# Recognizing a FabA/FabZ Dehydratase Domain: A Case Study in Antibody Loop Chemistry

## The starting design and how it sits

The target was a bacterial beta-hydroxyacyl-(acyl-carrier-protein) dehydratase of the FabA/FabZ family, which works in fatty acid synthesis. The binder was an antibody Fv, one heavy-chain and one light-chain variable domain. Every structure and every verdict on binding below was computed, not measured.

Target sequence: MRPQPRPEAPVEGFFRFDPEAPLYREHFPGNPVVPGTLIIHAFLELLEPTGPWQPRRFRFLRFVPPGEYRYTVEPVEPGCVRCCLWRDGTAAVRGECVR

Starting design: VH: EVQLVQSGAEVKKPGASVKVSCKASGYTFTDYTMYWVRQAPGQGLEWIGEIKPRIIILNFNEKFKSRATLTVDTSTSTAYLELSSLRSEDTAVYYCARQDDLDYWGQGTLVTVSS VL: DIQMTQSPSSLSASVGDRVTITCKASQNVLSTVAWFQQKPGKAPKGLIRSATTLLSGVPSRFSGSGSGTDFTLTISSLQPEDFATYYCQQHTIGRRTFGQGTKVEIK

In silico complex, binder last:
């Protein structure tokens, strides 16, 4: 019988999306929102040392205005991590990265 | 040429805070992760945390997460480490470093915590 | 947390000797290991990244090998300027861990 890998605790940190970035000034009529592609890019930059990784099944559950947000990255199985961005204690973005 | 120049030595009492600066020159500050390492006298290297200035990505060694604050000022190309609730075991040389194909390190900042 | 365990803690060697330092990770770190040299009173200096890639300006007598959990730094012919302390570092998802160091001393 093979020993099964033990799940690791989530790695956590913060992403800060600068409210003063020129990208967001161009959206005066509404509240600026961090593009989903920028959030995915932030996860890919975070994961790069162990890469290459490919994003999949990213869901954008709530708007993410510019600001500072806690991220978590949790190993699900070998070569697969679950990525979450948290806003006010609930997931705003959830997805996976695989290699 | 790339340079990382740190603030001078500090002497602090237990319970105080210290803020170490690291001024970068010779490269595009926002393109590279800056990380912080300390070394207690006669001891090895210990990673504190890191900050990527363009998209601010903040990661910490769990040991320091509640006491360490990493910030940058992109207008002056300066990174900062603040460590609060100091104890005598926080006495160390604190280094900033830029990750790259050619690692660059600051000269170190001695922080002494004594009663 | 991932731990990095170096061996030996110290060694004595003569100029011209082949020196081997090992580093073991507590779990698979792929090839995210770097090696650093530090002389007394100086900041560390990078030697190897990604387990095997020699940094620019580093003499070719230094080499790195390994993947997964077991990593080795080799100095093929020790020179007088190589007496120093050496550290491995892993850099996986959002975390860095140094080994405890290996002091290389003149015999």
């Amino acid at each position: 019988m093979r020993p099964q890998p033990r799940p690791e605790a989530p790695v956590e940190g913060f992403f800060r999306f600068d409210p003063e970035a020129p990208l967001y000034r161009e959206h005066f009529p509404g509240n600026p929102v961090v593009p989903g592609t920028l959030i995915i890019h932030a996860f890919l930059e975070l994961l790069e040392p162990t890469g290459p990784w490919q994003p999949r099944r990213f869901r954008f559950l709530r708007f993410v205005p510019p600001g500072e947000y806690r991220y978590t990255v949790e190993p699900v199985e070998p070569g697969c991590v679950r990525c979450c961005l948290w806003r006010d204690g609930t997931a705003a973005v959830r997805g996976e990265c695989v290699r | 040429e790339v340079q990382l120049v740190q603030s001078g030595a500090e002497v602090k009492k237990p319970g105080a805070s210290v803020k170490v600066s690291c001024k970068a020159s010779g490269y595009t500050f926002t393109d590279y992760t800056m990380y912080w390492v300390r070394q207690a006298p006669g001891q090895g290297l210990e990673w504190i945390g890191e900050i990527k200035p363009r998209i601010i990505i903040l990661n910490f060694n769990e040991k320091f997460k509640s006491r360490a604050t990493l910030t940058v000022d992109t207008s002056t190309s300066t990174a900062y480490l603040e460590l609060s609730s100091l104890r005598s075991e926080d006495t160390a040389v604190y280094y900033c470093a830029r990750q790259d194909d050619l690692d660059y390190w600051g000269q170190g900042t001695l922080v002494t915590v004594s009663s | 947390d991932i731990q990095m365990t170096q061996s030996p803690s110290s060694l004595s060697a003569s100029v011209g000797d082949r020196v081997t330092i090992t580093c073991k990770a507590s779990q698979n770190v792929l090839s995210t290991v770097a090696w650093f040299q530090q002389k007394p009173g100086k900041a560390p200096k990078g030697l190897i990244r990604s387990a095997t890639t020699l940094l620019s300006g580093v003499p070719s007598r230094f080499s790195g090998s390994g993947s997964g959990t077991d990593f080795t730094l080799t100095i093929s012919s020790l020179q007088p300027e190589d007496f120093a302390t050496y550290y491995c570092q892993q850099h996986t998802i959002g975390r860095r861990t140094f080994g405890q160091g290996t002091k290389v001393e003149i015999k």

Residues are numbered sequentially along each chain. In the model, heavy-chain CDR-H2 lay along a target strand, with backbone hydrogen bonds from I56 to R16 and from L58 to F14. Beside them, I55 reached F17, L38, H41 and A42, while I57 rested on F15, L46 and Y71. N59 hydrogen-bonded to Y71, and K65 formed a salt bridge with E12, an acid that also sat near the like-charged E62. On the light chain, H91 met P49, I93 filled a greasy patch at L46, L47 and V73, and the side chain of R95 hydrogen-bonded to the backbone of E12.

## Light-chain L30Y with light-chain G94E

Were the binder to take on light-chain L30Y and G94E, the predicted result would be a large loss of binding, so the template stayed as it was. L30, in CDR-L1, had only grazed the target's R99, and G94, in CDR-L3, had only grazed L46. The variant gave no reliable pose, so its new contacts cannot be read. One possible reason is that G94E put a charge beside the greasy L46, but the pair was not separated.

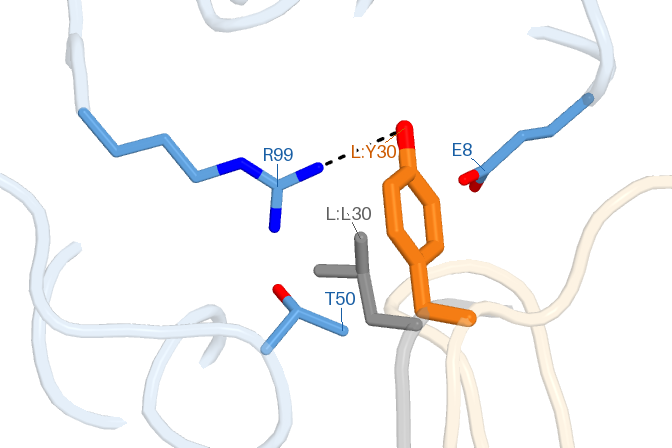
Light-chain L30Y near target residues E8, T50 and R99, with the old side chain in gray, the new one in orange and the target in blue. Each close-up shows one of several predicted models, with close polar atoms joined by dashes; the text goes by what most predictions agree on, which may be fewer bonds.

## Heavy-chain I55L with light-chain I93G

In the variant with heavy-chain I55L and light-chain I93G, the modelled interaction with the target was greatly weakened, and the template was kept. I55 had touched F17, L38, H41 and A42; I93 had covered L46, L47 and V73. No trustworthy pose emerged. Glycine has no side chain to cover a greasy patch, which probably contributed, though the share due to I55L is unknown.

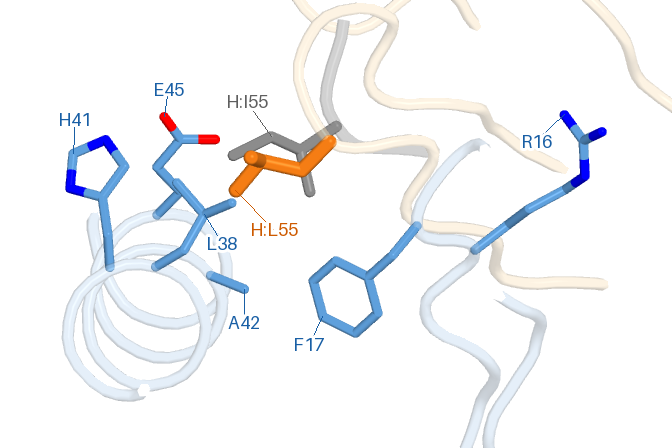
Heavy-chain I55L near target residues F17, L38, H41 and A42.

## Heavy-chain K52R with light-chain G94W

With heavy-chain K52R and light-chain G94W in place, the design was predicted to fall far short of the template, which went forward unchanged. K52, in CDR-H2, had lightly touched E45, and G94 had lightly touched L46. K52R kept the positive charge, whereas G94W replaced the smallest residue with the largest. Crowding by tryptophan is therefore a plausible cause, but the pose was too uncertain to show it.

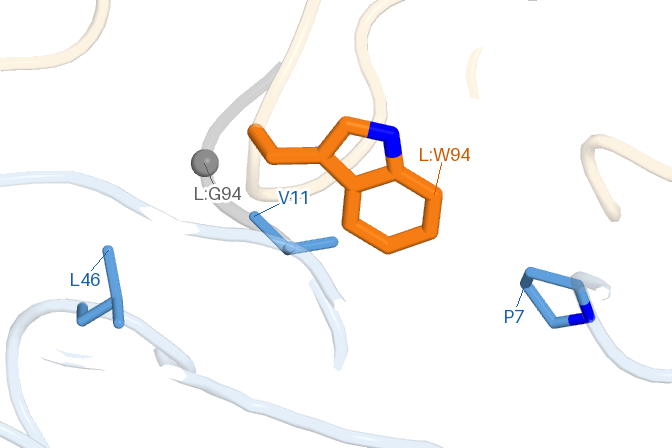
Light-chain G94W near target residues P7, V11 and L46.

## Light-chain T92S

It seems that light-chain T92S, placed in the template, was inconsequential for predicted binding; it was not carried forward. T92, in CDR-L3, had made no steady contact, and S92 only brushed P49. Elsewhere, heavy-chain I57 gained contact with A42 while K65 lost its salt bridge with E12. Serine and threonine are both small and carry a hydroxyl, which fits the small effect.

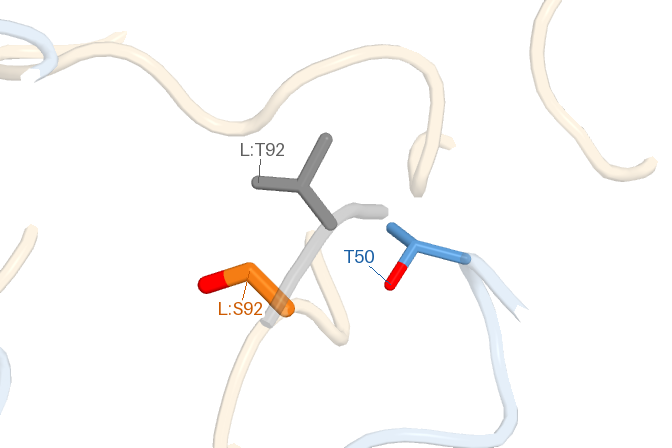
Light-chain T92S near target residue T50.

## Heavy-chain L102T with light-chain H91Y

In comparison to the template, the design carrying heavy-chain L102T and light-chain H91Y showed a predicted gain in affinity for the target, and it became the new template. Position 102, in CDR-H3, had no steady target contact before or after. Y91 stayed against P49, as H91 had, and heavy-chain I57 gained A42 while light-chain I93 let go of V73. Tyrosine's larger aromatic ring may suit the proline better, but the two swaps were never tested apart.

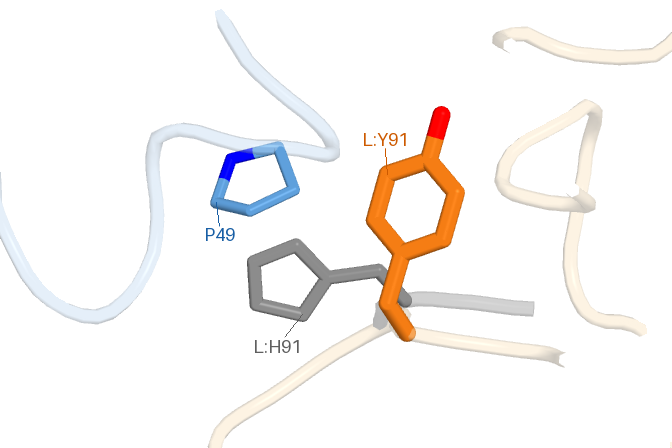
Light-chain H91Y near target residue P49.

## Heavy-chain I57Y with light-chain T92L

The predicted binding call for heavy-chain I57Y with light-chain T92L was a large loss, and the template held. I57 had nestled among F15, A42, E45 and L46; Y57 kept only F15 and L46. At light-chain 92, the contact with T50 thinned, and neighboring T32 lost P49. A new salt bridge between heavy-chain K52 and the target's E45 did not make up for this. Tyrosine is bulkier and more polar than isoleucine, which may suit this mostly greasy site poorly.

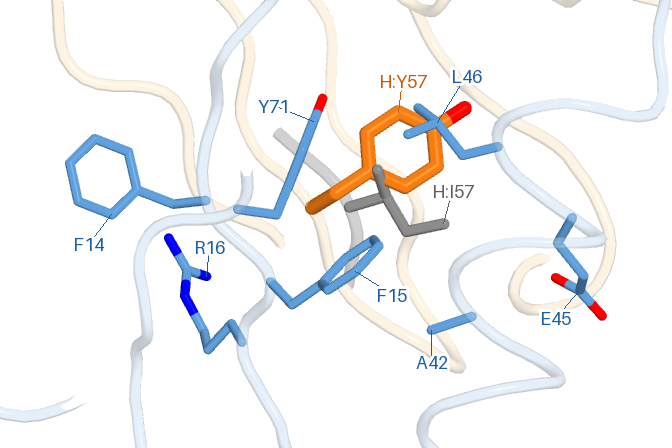
Heavy-chain I57Y near target residues F15, A42, E45 and L46.

## Heavy-chain I55P

Were the binder to take on heavy-chain I55P, the predicted result would be essentially no change in binding, so the swap was set aside. P55 kept H41 and A42 but gave up F17 and L38. Meanwhile K52 gained a salt bridge with E45, and K65 gained contact with F14. These gains may have offset the smaller contact surface of proline.

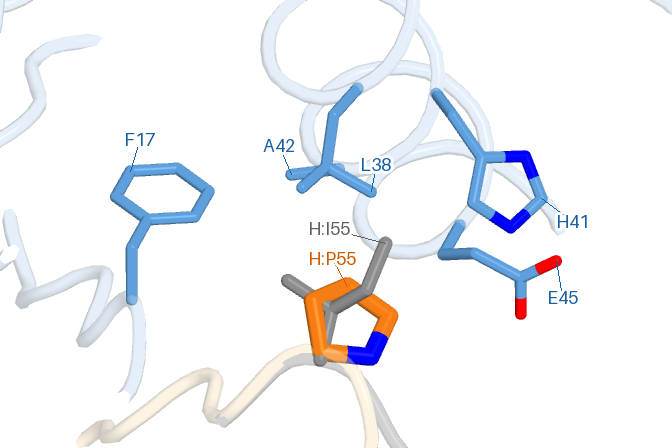
Heavy-chain I55P near target residues F17, L38, H41 and A42.

## Heavy-chain I57D with heavy-chain N59M

In the variant with heavy-chain I57D and N59M, the modelled interaction with the target was greatly weakened, and the template did not change. I57 had sat against F15, A42, E45 and L46, and N59 had hydrogen-bonded to Y71. No dependable pose was found. Aspartate would place a negative charge among greasy residues and near the acidic E45, a likely problem, while methionine cannot replace asparagine's polar side chain.

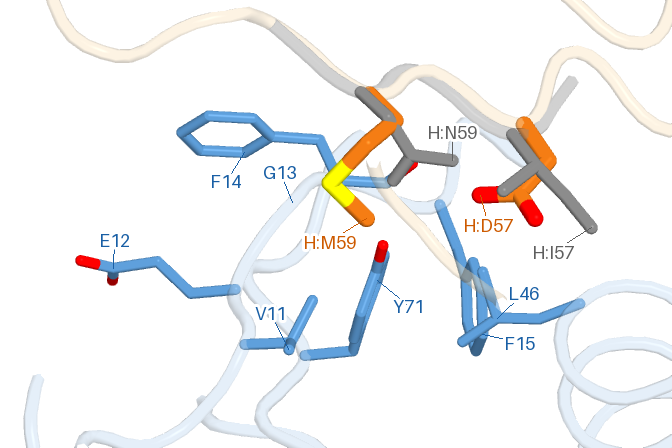
Heavy-chain I57D and N59M, laid onto the earlier design's pose, near target residues F15, L46 and Y71.

## Heavy-chain I57M with light-chain L30S

With heavy-chain I57M and light-chain L30S in place, the design was predicted to underperform the template, which was retained. M57 held F15 and L46 but lost A42 and E45. S30 lost the contact that L30 had made with T50. Heavy-chain I55 also let go of F17, despite new contacts to R16 from L58 and from the backbone of L70. Serine is smaller and more polar than leucine, which may explain the lost contact at position 30, but the harm cannot be divided between the swaps.

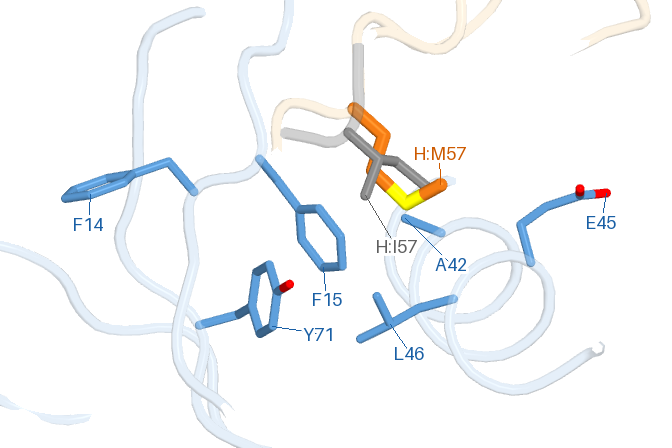
Heavy-chain I57M near target residues F15, A42, E45 and L46.

## Light-chain Y91H with light-chain T92N

It seems that light-chain Y91H with T92N, placed in the template, was unfavorable to predicted binding, and neither was adopted. H91 made a looser contact with P49 than Y91 had, and N92 a looser one with T50 than T92 had. T32 also lost P49, and heavy-chain L58 lost its side-chain contact with F14. The smaller ring of histidine may cover the proline less well, though T92N could share the blame.

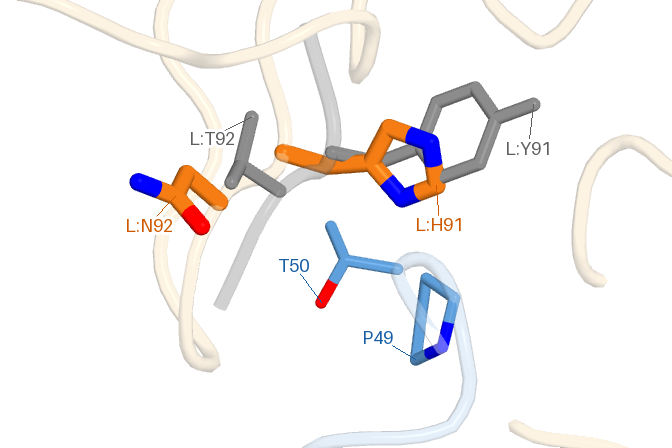
Light-chain Y91H and T92N near target residues P49 and T50.

## Light-chain L30H

In comparison to the template, the design carrying light-chain L30H showed a predicted loss of affinity for the target, and L30 was kept. H30 exchanged the contact with T50 for a hydrogen bond to R99. Heavy-chain L58 lost F14, while light-chain I93 gained V11. Here the swap stood alone: the new polar bond apparently did not repay the lost leucine contact.

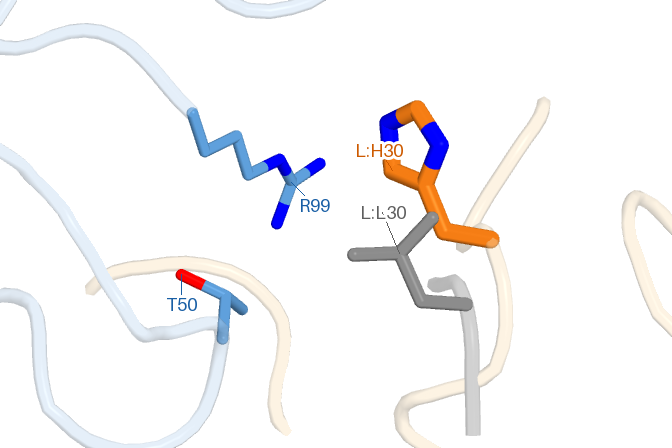
Light-chain L30H near target residues T50 and R99.

## Heavy-chain P53L with light-chain T92S

The predicted binding call for heavy-chain P53L with light-chain T92S was a gain, and the pair entered the template. Position 53, in CDR-H2, had no steady target contact before or after, and S92 touched P49 and T50 only lightly. K52 lost its contact with E45, and I55 lost F17. The contacts do not explain the gain, nor do they show which swap brought it.

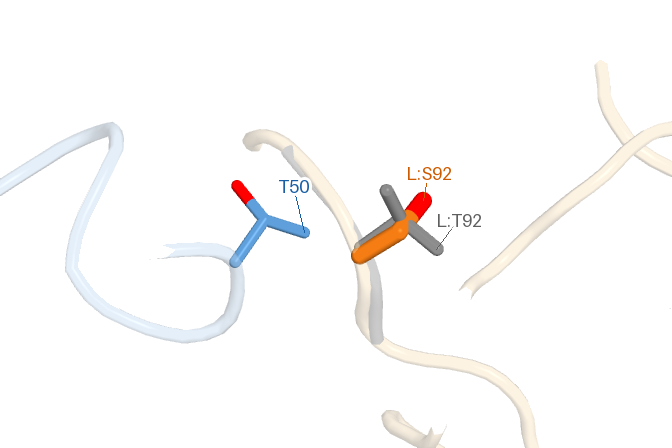
Light-chain T92S near target residue T50.

## Heavy-chain I55P on the updated template

Were the binder to take on heavy-chain I55P in this setting, the predicted result would be an improvement in binding, and the swap was carried forward. P55 touched F17 and A42, where I55 had touched L38, H41 and A42. Proline restricts the backbone, so its value may depend on the surrounding loop, which now contained L53.

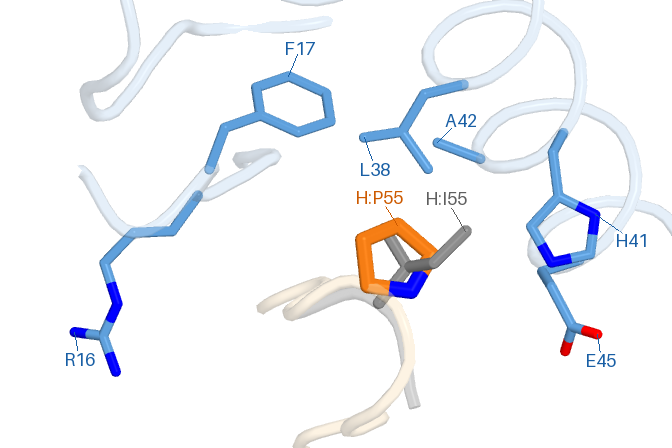
Heavy-chain I55P near target residues F17, L38, H41 and A42 on the updated template.

## Heavy-chain L58F with light-chain L30M

In the variant with heavy-chain L58F and light-chain L30M, the modelled interaction with the target was weakened, and the template stood. F58 kept its backbone hydrogen bond and its contact with F14, and added E68. M30 still touched T50 and R99. I57, however, lost A42. Phenylalanine's extra bulk may have disturbed its neighbor, but the pairing leaves this open.

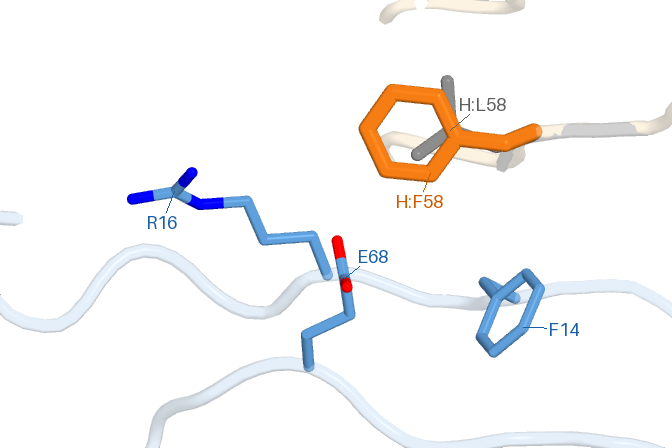
Heavy-chain L58F near target residues F14, R16 and E68.

## Heavy-chain P55T with light-chain S92V

With heavy-chain P55T and light-chain S92V in place, the design was predicted to fall far short of the template, and both swaps were dropped. T55 gained hydrogen bonds to E45 and contact with L38, but lost F17. V92 touched P49 and T50 as lightly as S92 had. K65 lost its salt bridge with E12. Added polar bonds evidently did not secure a better prediction, and the contacts do not fully explain so large a drop.

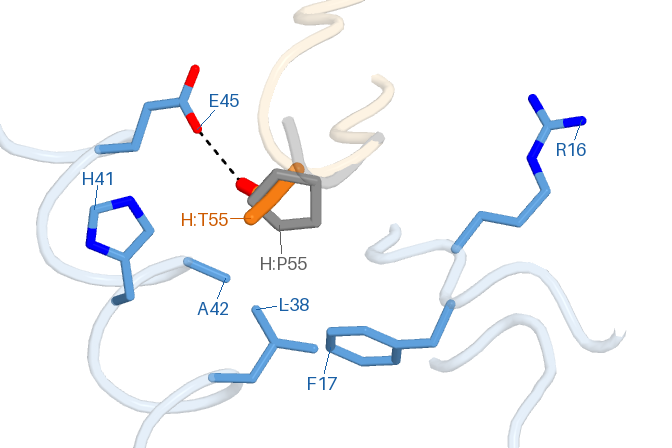
Heavy-chain P55T near target residues F17, L38, A42 and E45.

## Heavy-chain P55L with heavy-chain I56F

It seems that heavy-chain P55L with I56F, placed in the template, was strongly unfavorable to predicted binding, and the template was unchanged. L55 touched H41, A42 and E45 but not F17, while F56 kept both the backbone hydrogen bond and the side-chain contact with R16. Leucine lacks proline's rigidity, which may matter here, yet the contacts alone do not account for the size of the loss.

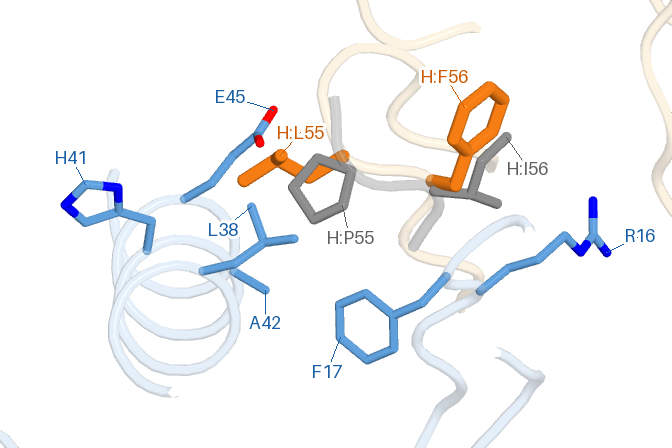
Heavy-chain P55L and I56F near target residues R16, F17, H41 and A42.

## The final design

The best design overall carried heavy-chain P53L, I55P and L102T with light-chain H91Y and T92S. Its predicted binding was far better than that of the starting design.

Final design: VH: EVQLVQSGAEVKKPGASVKVSCKASGYTFTDYTMYWVRQAPGQGLEWIGEIKLRPIILNFNEKFKSRATLTVDTSTSTAYLELSSLRSEDTAVYYCARQDDTDYWGQGTLVTVSS VL: DIQMTQSPSSLSASVGDRVTITCKASQNVLSTVAWFQQKPGKAPKGLIRSATTLLSGVPSRFSGSGSGTDFTLTISSLQPEDFATYYCQQYSIGRRTFGQGTKVEIK

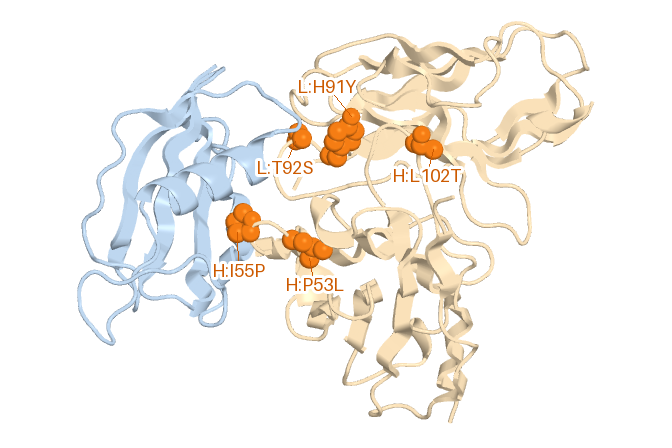
The whole final complex, with the target in pale blue, the binder in pale orange and the side chains that differ from the start as orange spheres.

## What this target wants from a binder

The predictions favor a CDR-H2 that runs along the target's F14 to R16 strand, held by the backbones of I56 and L58, with greasy side chains beside it. At heavy-chain 57, isoleucine suits the site around F15, A42 and L46; tyrosine, methionine and aspartate all came with losses, though always alongside another swap. At heavy-chain 55, proline was neutral at first and helpful once L53 and S92 were present, while leucine and threonine appeared only in losing pairs.

On the light chain, position 30 favors leucine against T50 and R99. Histidine alone was predicted to hurt, and tyrosine, serine and methionine fared poorly in pairs. Position 91 appears to favor tyrosine against P49, and position 92 tolerates a small serine. Glycine at 94 is best left alone, since glutamate and tryptophan both came with large losses, again in pairs.

The polar rim, N59 with Y71 and K65 with E12, is worth keeping, although one design lost the salt bridge without a predicted penalty. Above all, avoid placing charge in the greasy center, and do not assume that a new hydrogen bond will repay lost nonpolar contact.